# An antibody Fv against an archaeal winged helix-turn-helix transcriptional regulator

Target sequence: MKDDKFLKCIVDANRRKILKFLGEGEKCVNEISEFTGIEQSLVSHHLKMLRDCGLVKGRQDGKKTMYSLSDDEIYSIIKMIEKVAYKIIKECE

Starting antibody: VH: QVQLVQSGAEVKKPGASVKVSCKASGYTFTDYAMHWVRQAPGQGLEWMGYIRPYSGSTKYNEKFKGKATMTSDTSASTAYMELSSLRSDDTAVYYCARLDFLDPLREDYWGQGTTVTVSS VL: DIVMTQSPSTLSASVGDRVTITCKASQSVNLQFAWYQQKPGKAPKLLISDAIFLQSGVPSRFSGSGSGTEFTLTISSLQPDDFATYFCQQHLKGLLTFGQGTKLEIK

Predicted complex (target, then binder):
Amino acid sequence: MKDDKFLKCIVDANRRKILKFLGEGEKCVNEISEFTGIEQSLVSHHLKMLRDCGLVKGRQDGKKTMYSLSDDEIYSIIKMIEKVAYKIIKECE
Amino acid sequence: QVQLVQSGAEVKKPGASVKVSCKASGYTFTDYAMHWVRQAPGQGLEWMGYIRPYSGSTKYNEKFKGKATMTSDTSASTAYMELSSLRSDDTAVYYCARLDFLDPLREDYWGQGTTVTVSS
Amino acid sequence: DIVMTQSPSTLSASVGDRVTITCKASQSVNLQFAWYQQKPGKAPKLLISDAIFLQSGVPSRFSGSGSGTEFTLTISSLQPDDFATYFCQQHLKGLLTFGQGTKLEIK
Repeated sequence: MKDDKFLKCIVDANRRKILKFLGEGEKCVNEISEFTGIEQSLVSHHLKMLRDCGLVKGRQDGKKTMYSLSDDEIYSIIKMIEKVAYKIIKECE
Repeated sequence: QVQLVQSGAEVKKPGASVKVSCKASGYTFTDYAMHWVRQAPGQGLEWMGYIRPYSGSTKYNEKFKGKATMTSDTSASTAYMELSSLRSDDTAVYYCARLDFLDPLREDYWGQGTTVTVSS
Repeated sequence: DIVMTQSPSTLSASVGDRVTITCKASQSVNLQFAWYQQKPGKAPKLLISDAIFLQSGVPSRFSGSGSGTEFTLTISSLQPDDFATYFCQQHLKGLLTFGQGTKLEIK
């Protein structure tokens, strides 16, 4: 199921953090690593997984690859999940 | 408590430049982008761009490329916006703002505004 | 560029009225949309983020709806403190555009 593949790809907190940052437009691995605090090789690993899921696309720009969301709605979905989850957890405390 | 305090009002002649400062306090300056927004007298809000202080990376509204230069001094927790080749239609209030679109709790903080007047 | 068009440009209303302000985007901005309030001589204040989420400290008489290209701000029972200018704003792909503003005036 395509929705199962989507859900499995966004389970990881690091991948969600990357996807949100890409909501601000194209980023290279170095920018993502600096923003997220995730080591560059691990960022590259997550970007490969996100690309394999079809959530991220790459564009070559000289020596570096610029990554972007394949669909801007991905950002909105991630933000909505987090807002709802925050509300639910807060109320359970 | 988060505060953004901007430099004082400026009066300039056409062709001059101006550098507006925005001193941040109450949060980790390098964790958030700093945006610049202008408002001409009686007009709406116009986004100019942002800087990410950690990396120095910027994004500009295309209208202001070559006109505005955004920088920061992380040791002073201060963002700067410089306007070059001033014209009378650059007369406006200039705001710095911490606009965080990535935090699920999103909290906006705005400076008090800096009035820049360009008159011949 | 994404153009945000507000209607009406000026709205006259009385305390207790229900008012509605509309913002149309020239292309879909999904939920990457906000409403701001601005009073004379003051910086803008965020009211509603992600089209529908009321910010902390904003009265519950304010509500937002919409997605994609058309968005609505509603004030269910207008109070004296609500006379101000309202701006919509989109932030798709990290590029921000504000609407031209709606001035809400006392009738």

The site is mostly helical. One part presents Phe21 and Phe35 beside the acidic Glu24 and Glu34. The other runs from the acidic Asp72 and Glu73 to the basic Lys79 and Lys83, and on to Tyr86.

Numbering is sequential along each chain. Antibody residues are marked VH or VL, and unmarked residues belong to the target. All structures and binding changes are computed predictions, with nothing measured in the lab. Each variant is built on and compared with the baseline, the best design so far.

## The charged edges and Tyr75

The first variant changes VL aspartate 50 to threonine. The aspartate forms salt bridges with Lys79 and Lys83. Here the replacement sharply lowers predicted binding. No reliable complex emerges, but the likely cause is the loss of a negative charge that served both lysines.

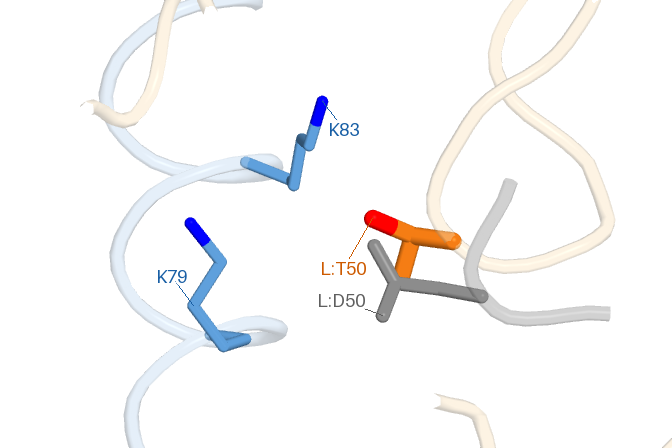
VL aspartate 50 to threonine by Lys79 and Lys83, with the old side chain gray, the new one orange and target residues blue. The close-ups each come from a single predicted structure, whose polar contacts are dashed; the discussion ignores those that don't recur across predictions.

Next come VH tyrosine 54 to arginine and VL asparagine 30 to phenylalanine. The old residues rest against Glu34 and Glu73, respectively. This variant is predicted to bind far better and becomes the baseline. The arginine hydrogen-bonds to the Glu34 backbone, and the phenylalanine covers both Asp72 and Glu73. Either the positive charge near an acid or the broader packing could be responsible.

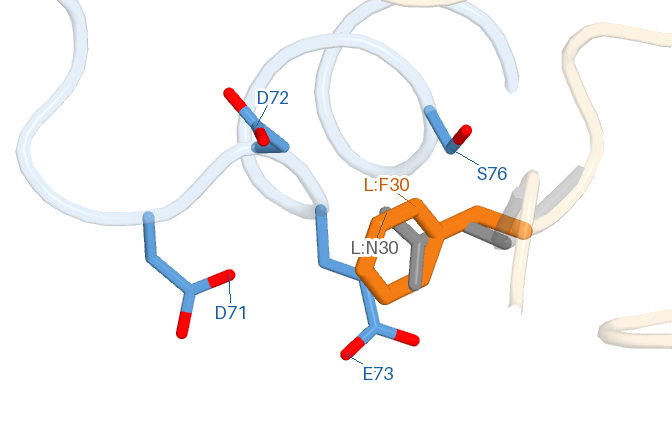
VL asparagine 30 to phenylalanine, with Asp72, Glu73 and Ser76.

Changing VL histidine 91 to phenylalanine swaps a ring that lies against Tyr75. The predicted outcome is essentially unchanged affinity, and the histidine stays. Phenylalanine makes the same contact, suggesting that either ring serves.

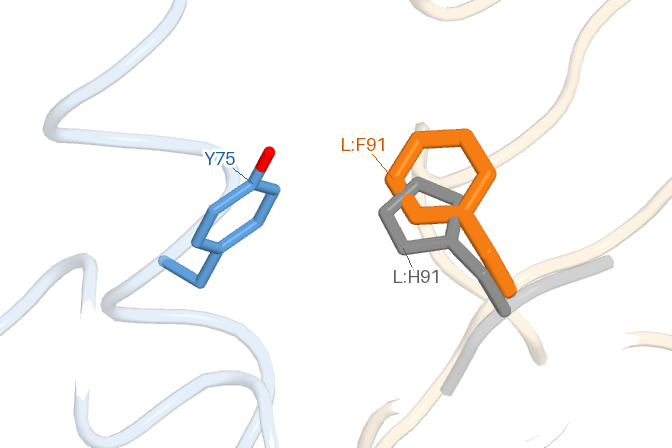
VL histidine 91 to phenylalanine, beside Tyr75.

## Around Glu24 and Asp72

Changing VH lysine 59 to tyrosine alters a residue that hydrogen-bonds to the Glu24 backbone. Here modelled binding falls steeply. The tyrosine finds no stable contact, and VH Tyr50 loses its own bond to Glu24. A rigid ring probably cannot reach where the flexible lysine does.

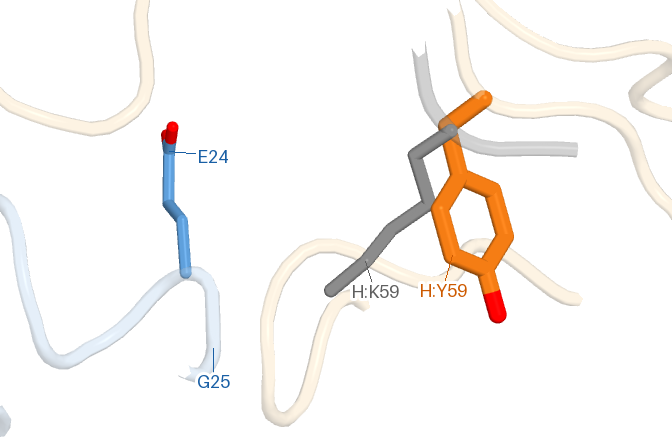
VH lysine 59 to tyrosine, near Glu24 and Gly25.

Another variant combines VH arginine 52 to tyrosine with VH leucine 105 to phenylalanine. The arginine lies against Phe21 and Phe35 and pairs with Glu24, while the leucine meets Tyr86. This variant is expected to bind far worse. The phenylalanine still meets Tyr86, but the tyrosine retains only Phe35, which makes the loss of arginine the likelier cause.

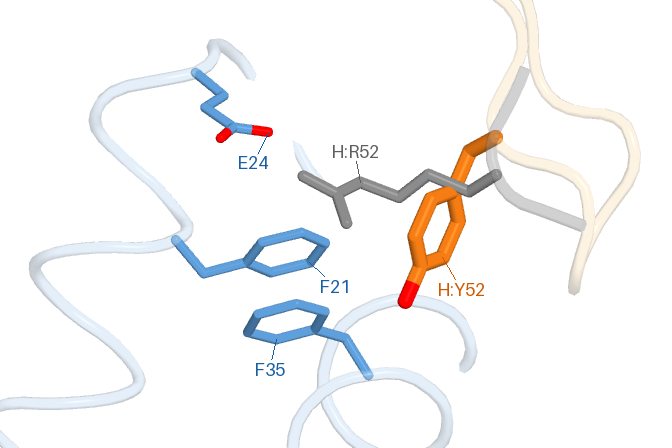
VH arginine 52 to tyrosine, with Phe21, Glu24 and Phe35.

Next are VL leucine 92 to asparagine and VL lysine 93 to glycine. Both old residues touch Asp72, and the lysine adds a salt bridge to it and a backbone-to-backbone hydrogen bond with Gly23. The prediction is a large loss of affinity. Both new residues only graze the target. Glycine removes the charge and may also loosen the loop.

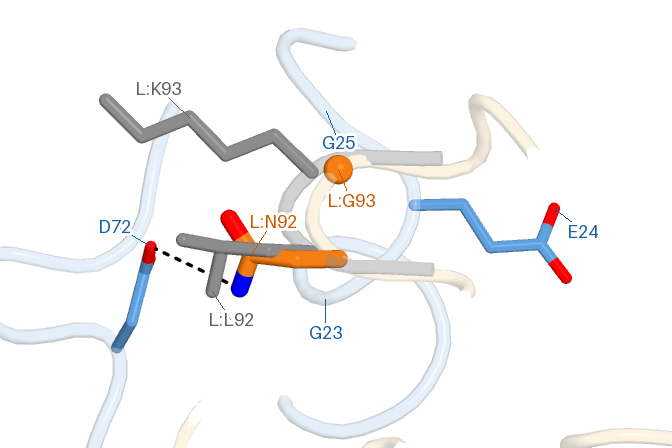
VL leucine 92 to asparagine and VL lysine 93 to glycine, near Gly23 and Asp72.

The next variant changes VL leucine 31 to asparagine and VL lysine 93 to arginine. The leucine has a backbone hydrogen bond with Ser76, and the lysine holds Gly23 and Asp72. Here the pair raises predicted binding, and both are carried forward. Arginine preserves the lysine's contacts, while the asparagine side chain and neighboring VL Gln32 both bond to Ser76. This small polar network may explain the gain, though neither replacement is tested alone.

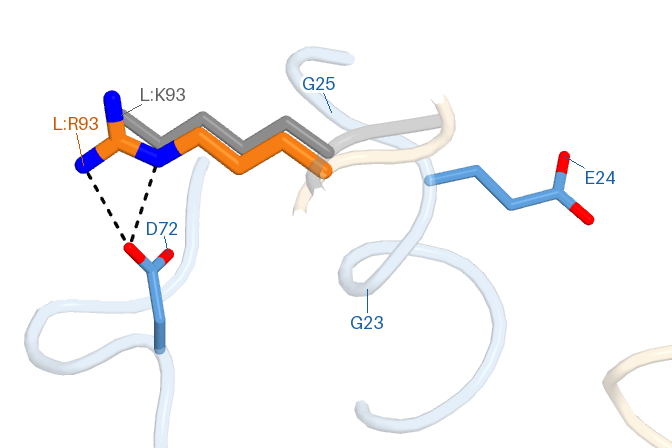
VL lysine 93 to arginine, with Gly23 and Asp72.

## The aromatic patch and the helix from Asp72 to Lys83

VH arginine 52 to lysine comes with VH phenylalanine 101 to aspartate. The arginine spans Phe21, Phe35 and Glu24, and the phenylalanine makes backbone hydrogen bonds with Tyr75 and Lys79. This variant is predicted to bind far worse. Lysine keeps the Glu24 salt bridge but loses both rings, and VH Leu102 leaves Phe21. The aspartate gains a salt bridge to Lys79, which apparently cannot offset the lost packing or the cost of burying a charge.

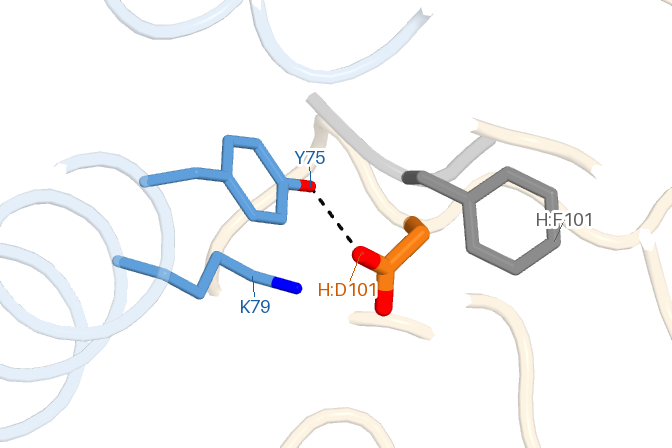
VH phenylalanine 101 to aspartate, with Tyr75 and Lys79.

Next come VL serine 49 to arginine, in the framework, and VL leucine 92 to glutamine. The serine hydrogen-bonds to Lys83, and the leucine touches Asp72. The predicted outcome is a loss of affinity. Glutamine maintains the Asp72 contact, but arginine only brushes Lys83, where a bulky positive group is probably a poor match.

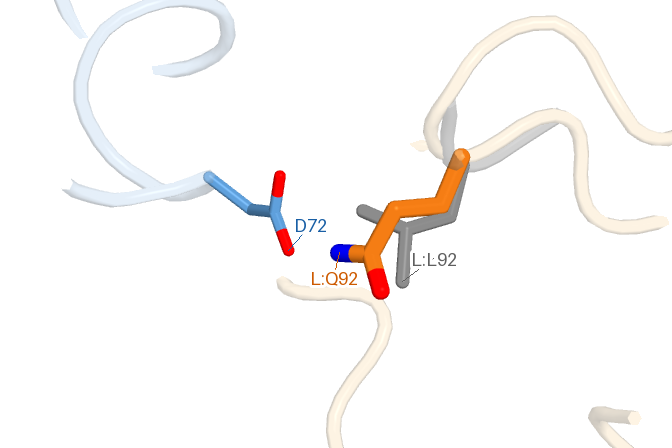
VL leucine 92 to glutamine, beside Asp72.

Another variant changes VH arginine 52 to phenylalanine and VL phenylalanine 30 to tyrosine. The arginine contacts Phe21, Phe35 and Glu24, and the old ring covers Asp72 and Glu73. Here the pair lowers computed binding. VL Tyr30 packs as before, whereas VH Phe52 meets only Phe35. A ring seems unable to supply arginine's combination of reach and charge.

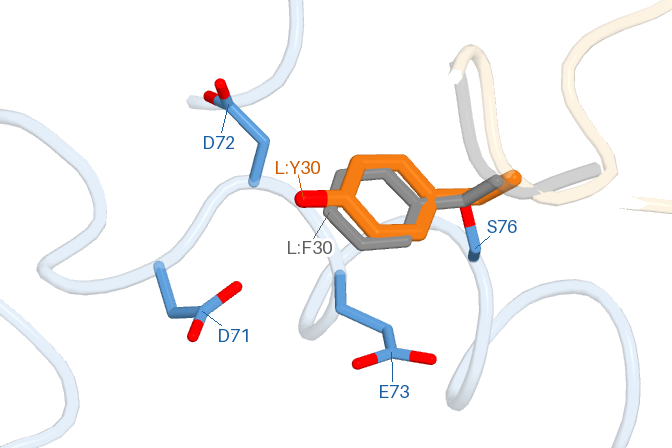
VL phenylalanine 30 to tyrosine, with Asp72 and Glu73.

Changing VH tyrosine 50 to histidine alters a hydrogen-bond partner of Glu24. This variant is predicted to bind about the same, so the baseline stands. Histidine scarcely reaches Glu24, and VH Arg54 loses its bond to Glu34, suggesting that neither bond is essential.

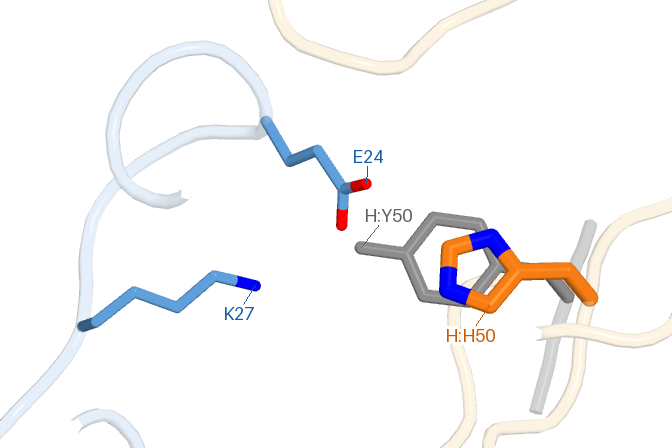
VH tyrosine 50 to histidine, near Glu24 and Lys27.

VL phenylalanine 30 to lysine comes with VL asparagine 31 to tyrosine. The old pair covers Asp72 and Glu73 and bonds to Ser76. The prediction is a large drop in affinity. Lysine forms a salt bridge with Glu73 but leaves Asp72, tyrosine shifts to Met80, and VL Gln32 also lets go of Ser76. The lost packing and polar network probably outweigh the new charge pair.

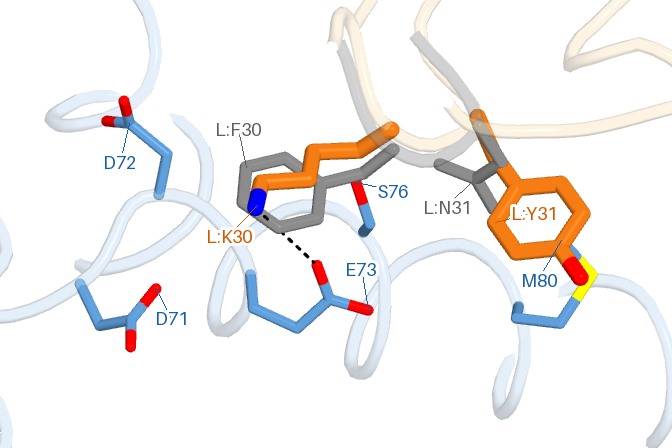
VL phenylalanine 30 to lysine and VL asparagine 31 to tyrosine, with Asp72, Glu73, Ser76 and Met80.

## From Tyr86 across to Gly23

Changing VH leucine 105 to isoleucine reshapes a side chain resting on Tyr86. Here the replacement raises predicted binding and joins the baseline. Isoleucine still meets Tyr86, VH Asp103 takes over the backbone bond with Lys79 from VH Phe101, and VL Asn31 gains a bond to the Ser76 backbone. Branching closer to the main chain may seat the loop more favorably.

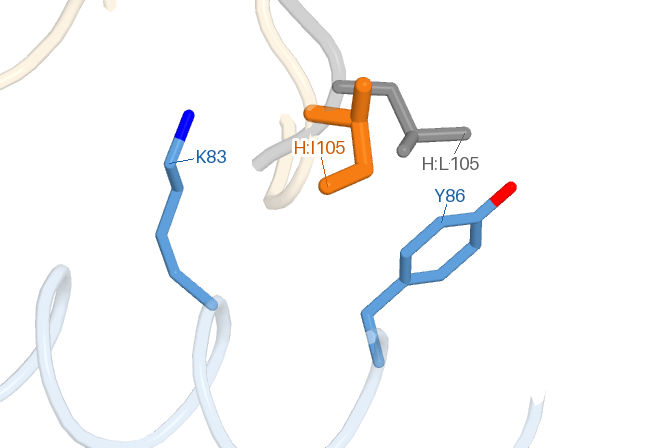
VH leucine 105 to isoleucine, with Lys83 and Tyr86.

Next are VH serine 55 to tyrosine and VL arginine 93 to glycine. The serine grazes Glu34, while the arginine holds Gly23 and Asp72. This variant is expected to bind far worse. The complex is too uncertain to read contacts from, though losing the Asp72 salt bridge is a plausible cause.

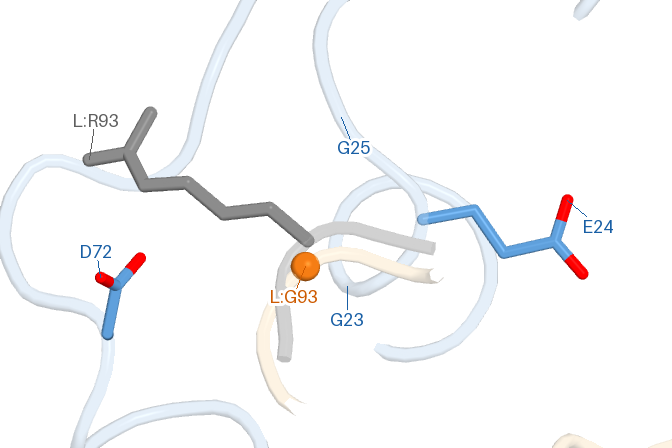
VL arginine 93 to glycine, near Gly23 and Asp72.

VH phenylalanine 101 to tyrosine is paired with VL asparagine 31 to leucine. The phenylalanine has a backbone bond with Tyr75, and the asparagine bonds to Ser76. The predicted outcome is a loss of affinity. Tyrosine adds bonds to Glu24 and Lys79, but leucine's nonpolar side chain only skims Ser76 and Met80. The Ser76 network and the bond from VL Ser49 to Lys83 disappear, probably costing more than the tyrosine gains.

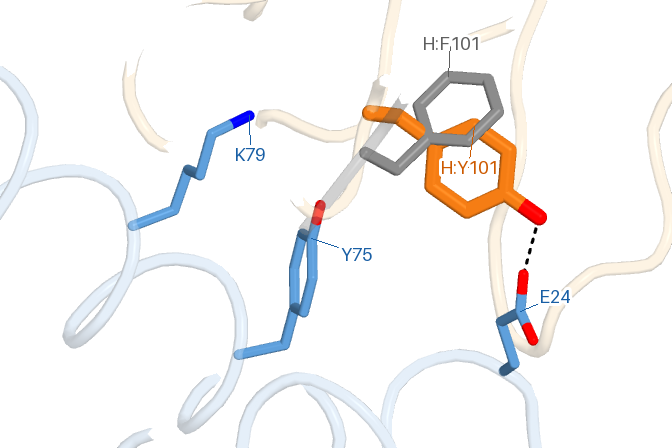
VH phenylalanine 101 to tyrosine, with Glu24, Tyr75 and Lys79.

Another variant changes VH serine 57 to tyrosine and VL arginine 93 to serine. The old serine brushes Glu31, and the arginine engages Gly23 and Asp72. Here the pair greatly lowers modelled binding. No dependable arrangement results. A short, neutral serine cannot form the salt bridge, although the bulky tyrosine may also contribute.

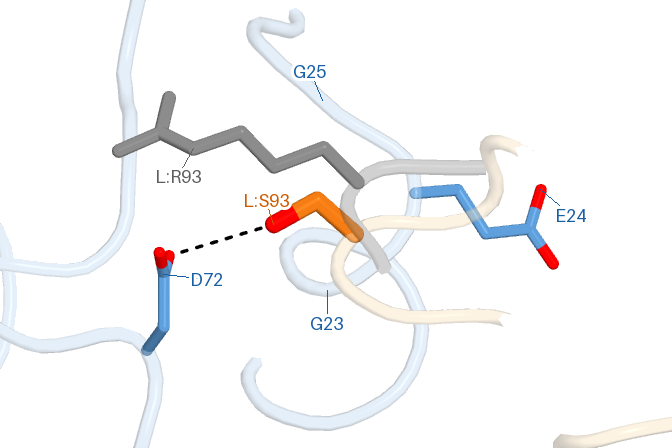
VL arginine 93 to serine, near Gly23 and Asp72.

## Beside Lys83 and Glu24

VL phenylalanine 53 to aspartate comes with VL glycine 94 to asparagine. The ring lies on Met80 and Lys83, and the glycine lightly touches Gly23 and Glu24. This variant is predicted to bind worse. Aspartate pairs with Lys83 but gives up Met80, while asparagine settles against Glu24. Lost nonpolar packing may be responsible, as may the loss of glycine's flexibility.

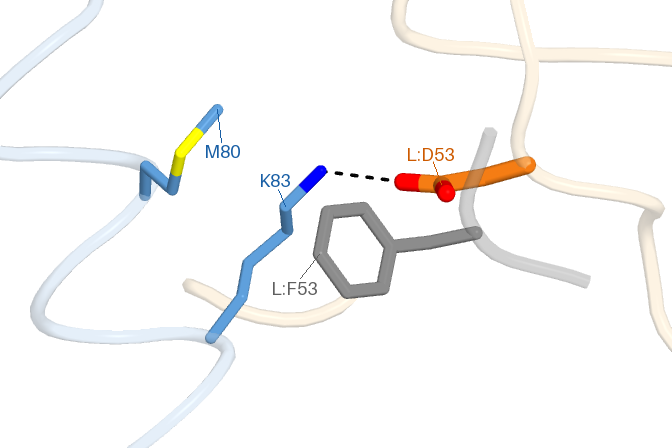
VL phenylalanine 53 to aspartate, with Met80 and Lys83.

Next come VH arginine 52 to histidine and VL serine 49 to glycine. The arginine contacts Phe21, Phe35 and Glu24, and the serine bonds to Lys83. The prediction is a large loss of affinity. The antibody cannot be placed with confidence, perhaps because both parts of the site lose a partner at once.

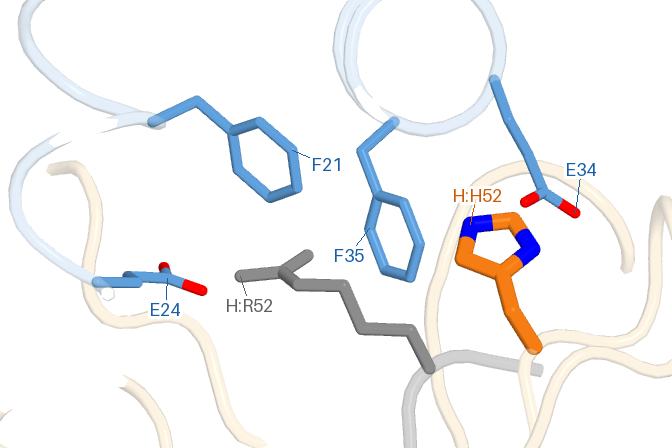
VH arginine 52 to histidine, with Phe21, Glu24 and Phe35.

## The whole interface

The best design carries VH Arg54, VH Ile105, VL Phe30, VL Asn31 and VL Arg93. Its interface is confidently modelled, and it is predicted to bind far better than the start.

Final antibody: VH: QVQLVQSGAEVKKPGASVKVSCKASGYTFTDYAMHWVRQAPGQGLEWMGYIRPRSGSTKYNEKFKGKATMTSDTSASTAYMELSSLRSDDTAVYYCARLDFLDPIREDYWGQGTTVTVSS VL: DIVMTQSPSTLSASVGDRVTITCKASQSVFNQFAWYQQKPGKAPKLLISDAIFLQSGVPSRFSGSGSGTEFTLTISSLQPDDFATYFCQQHLRGLLTFGQGTKLEIK

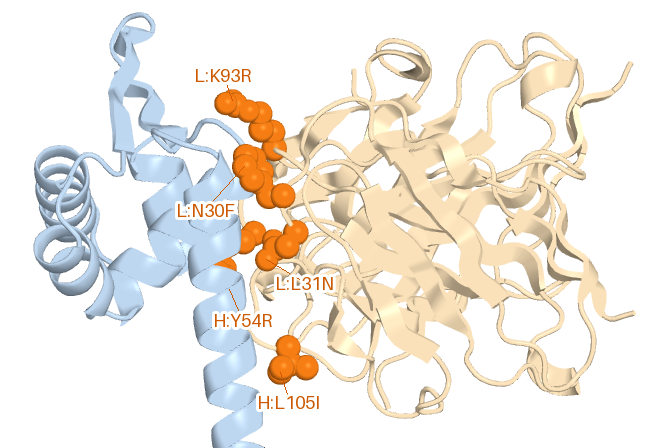
The final complex, with the target pale blue, the antibody pale orange and side chains that differ from the start as orange spheres.

The predictions favor a binder that matches the target's charges while keeping close packing. The clearest evidence, from single replacements, supports an acidic VL Asp50 facing Lys79 and Lys83, a flexible VH Lys59 reaching the Glu24 backbone, and a branched, nonpolar VH Ile105 on Tyr86.

Paired replacements point, less directly, to VH Arg52 across Phe21, Phe35 and Glu24, and to a long positive side chain at VL 93 for Asp72. They also favor rings at VL 30 and VL 53, and the small polar VL Asn31 and VL Ser49 for Ser76 and Lys83. VH 50 and VL 91 each tolerate the other ring tried.

The changes to avoid are those that strip a charged anchor, crowd the Ser76 network or place a bulky positive group beside Lys83. A new salt bridge bought at the expense of packing is also a poor trade in these predictions.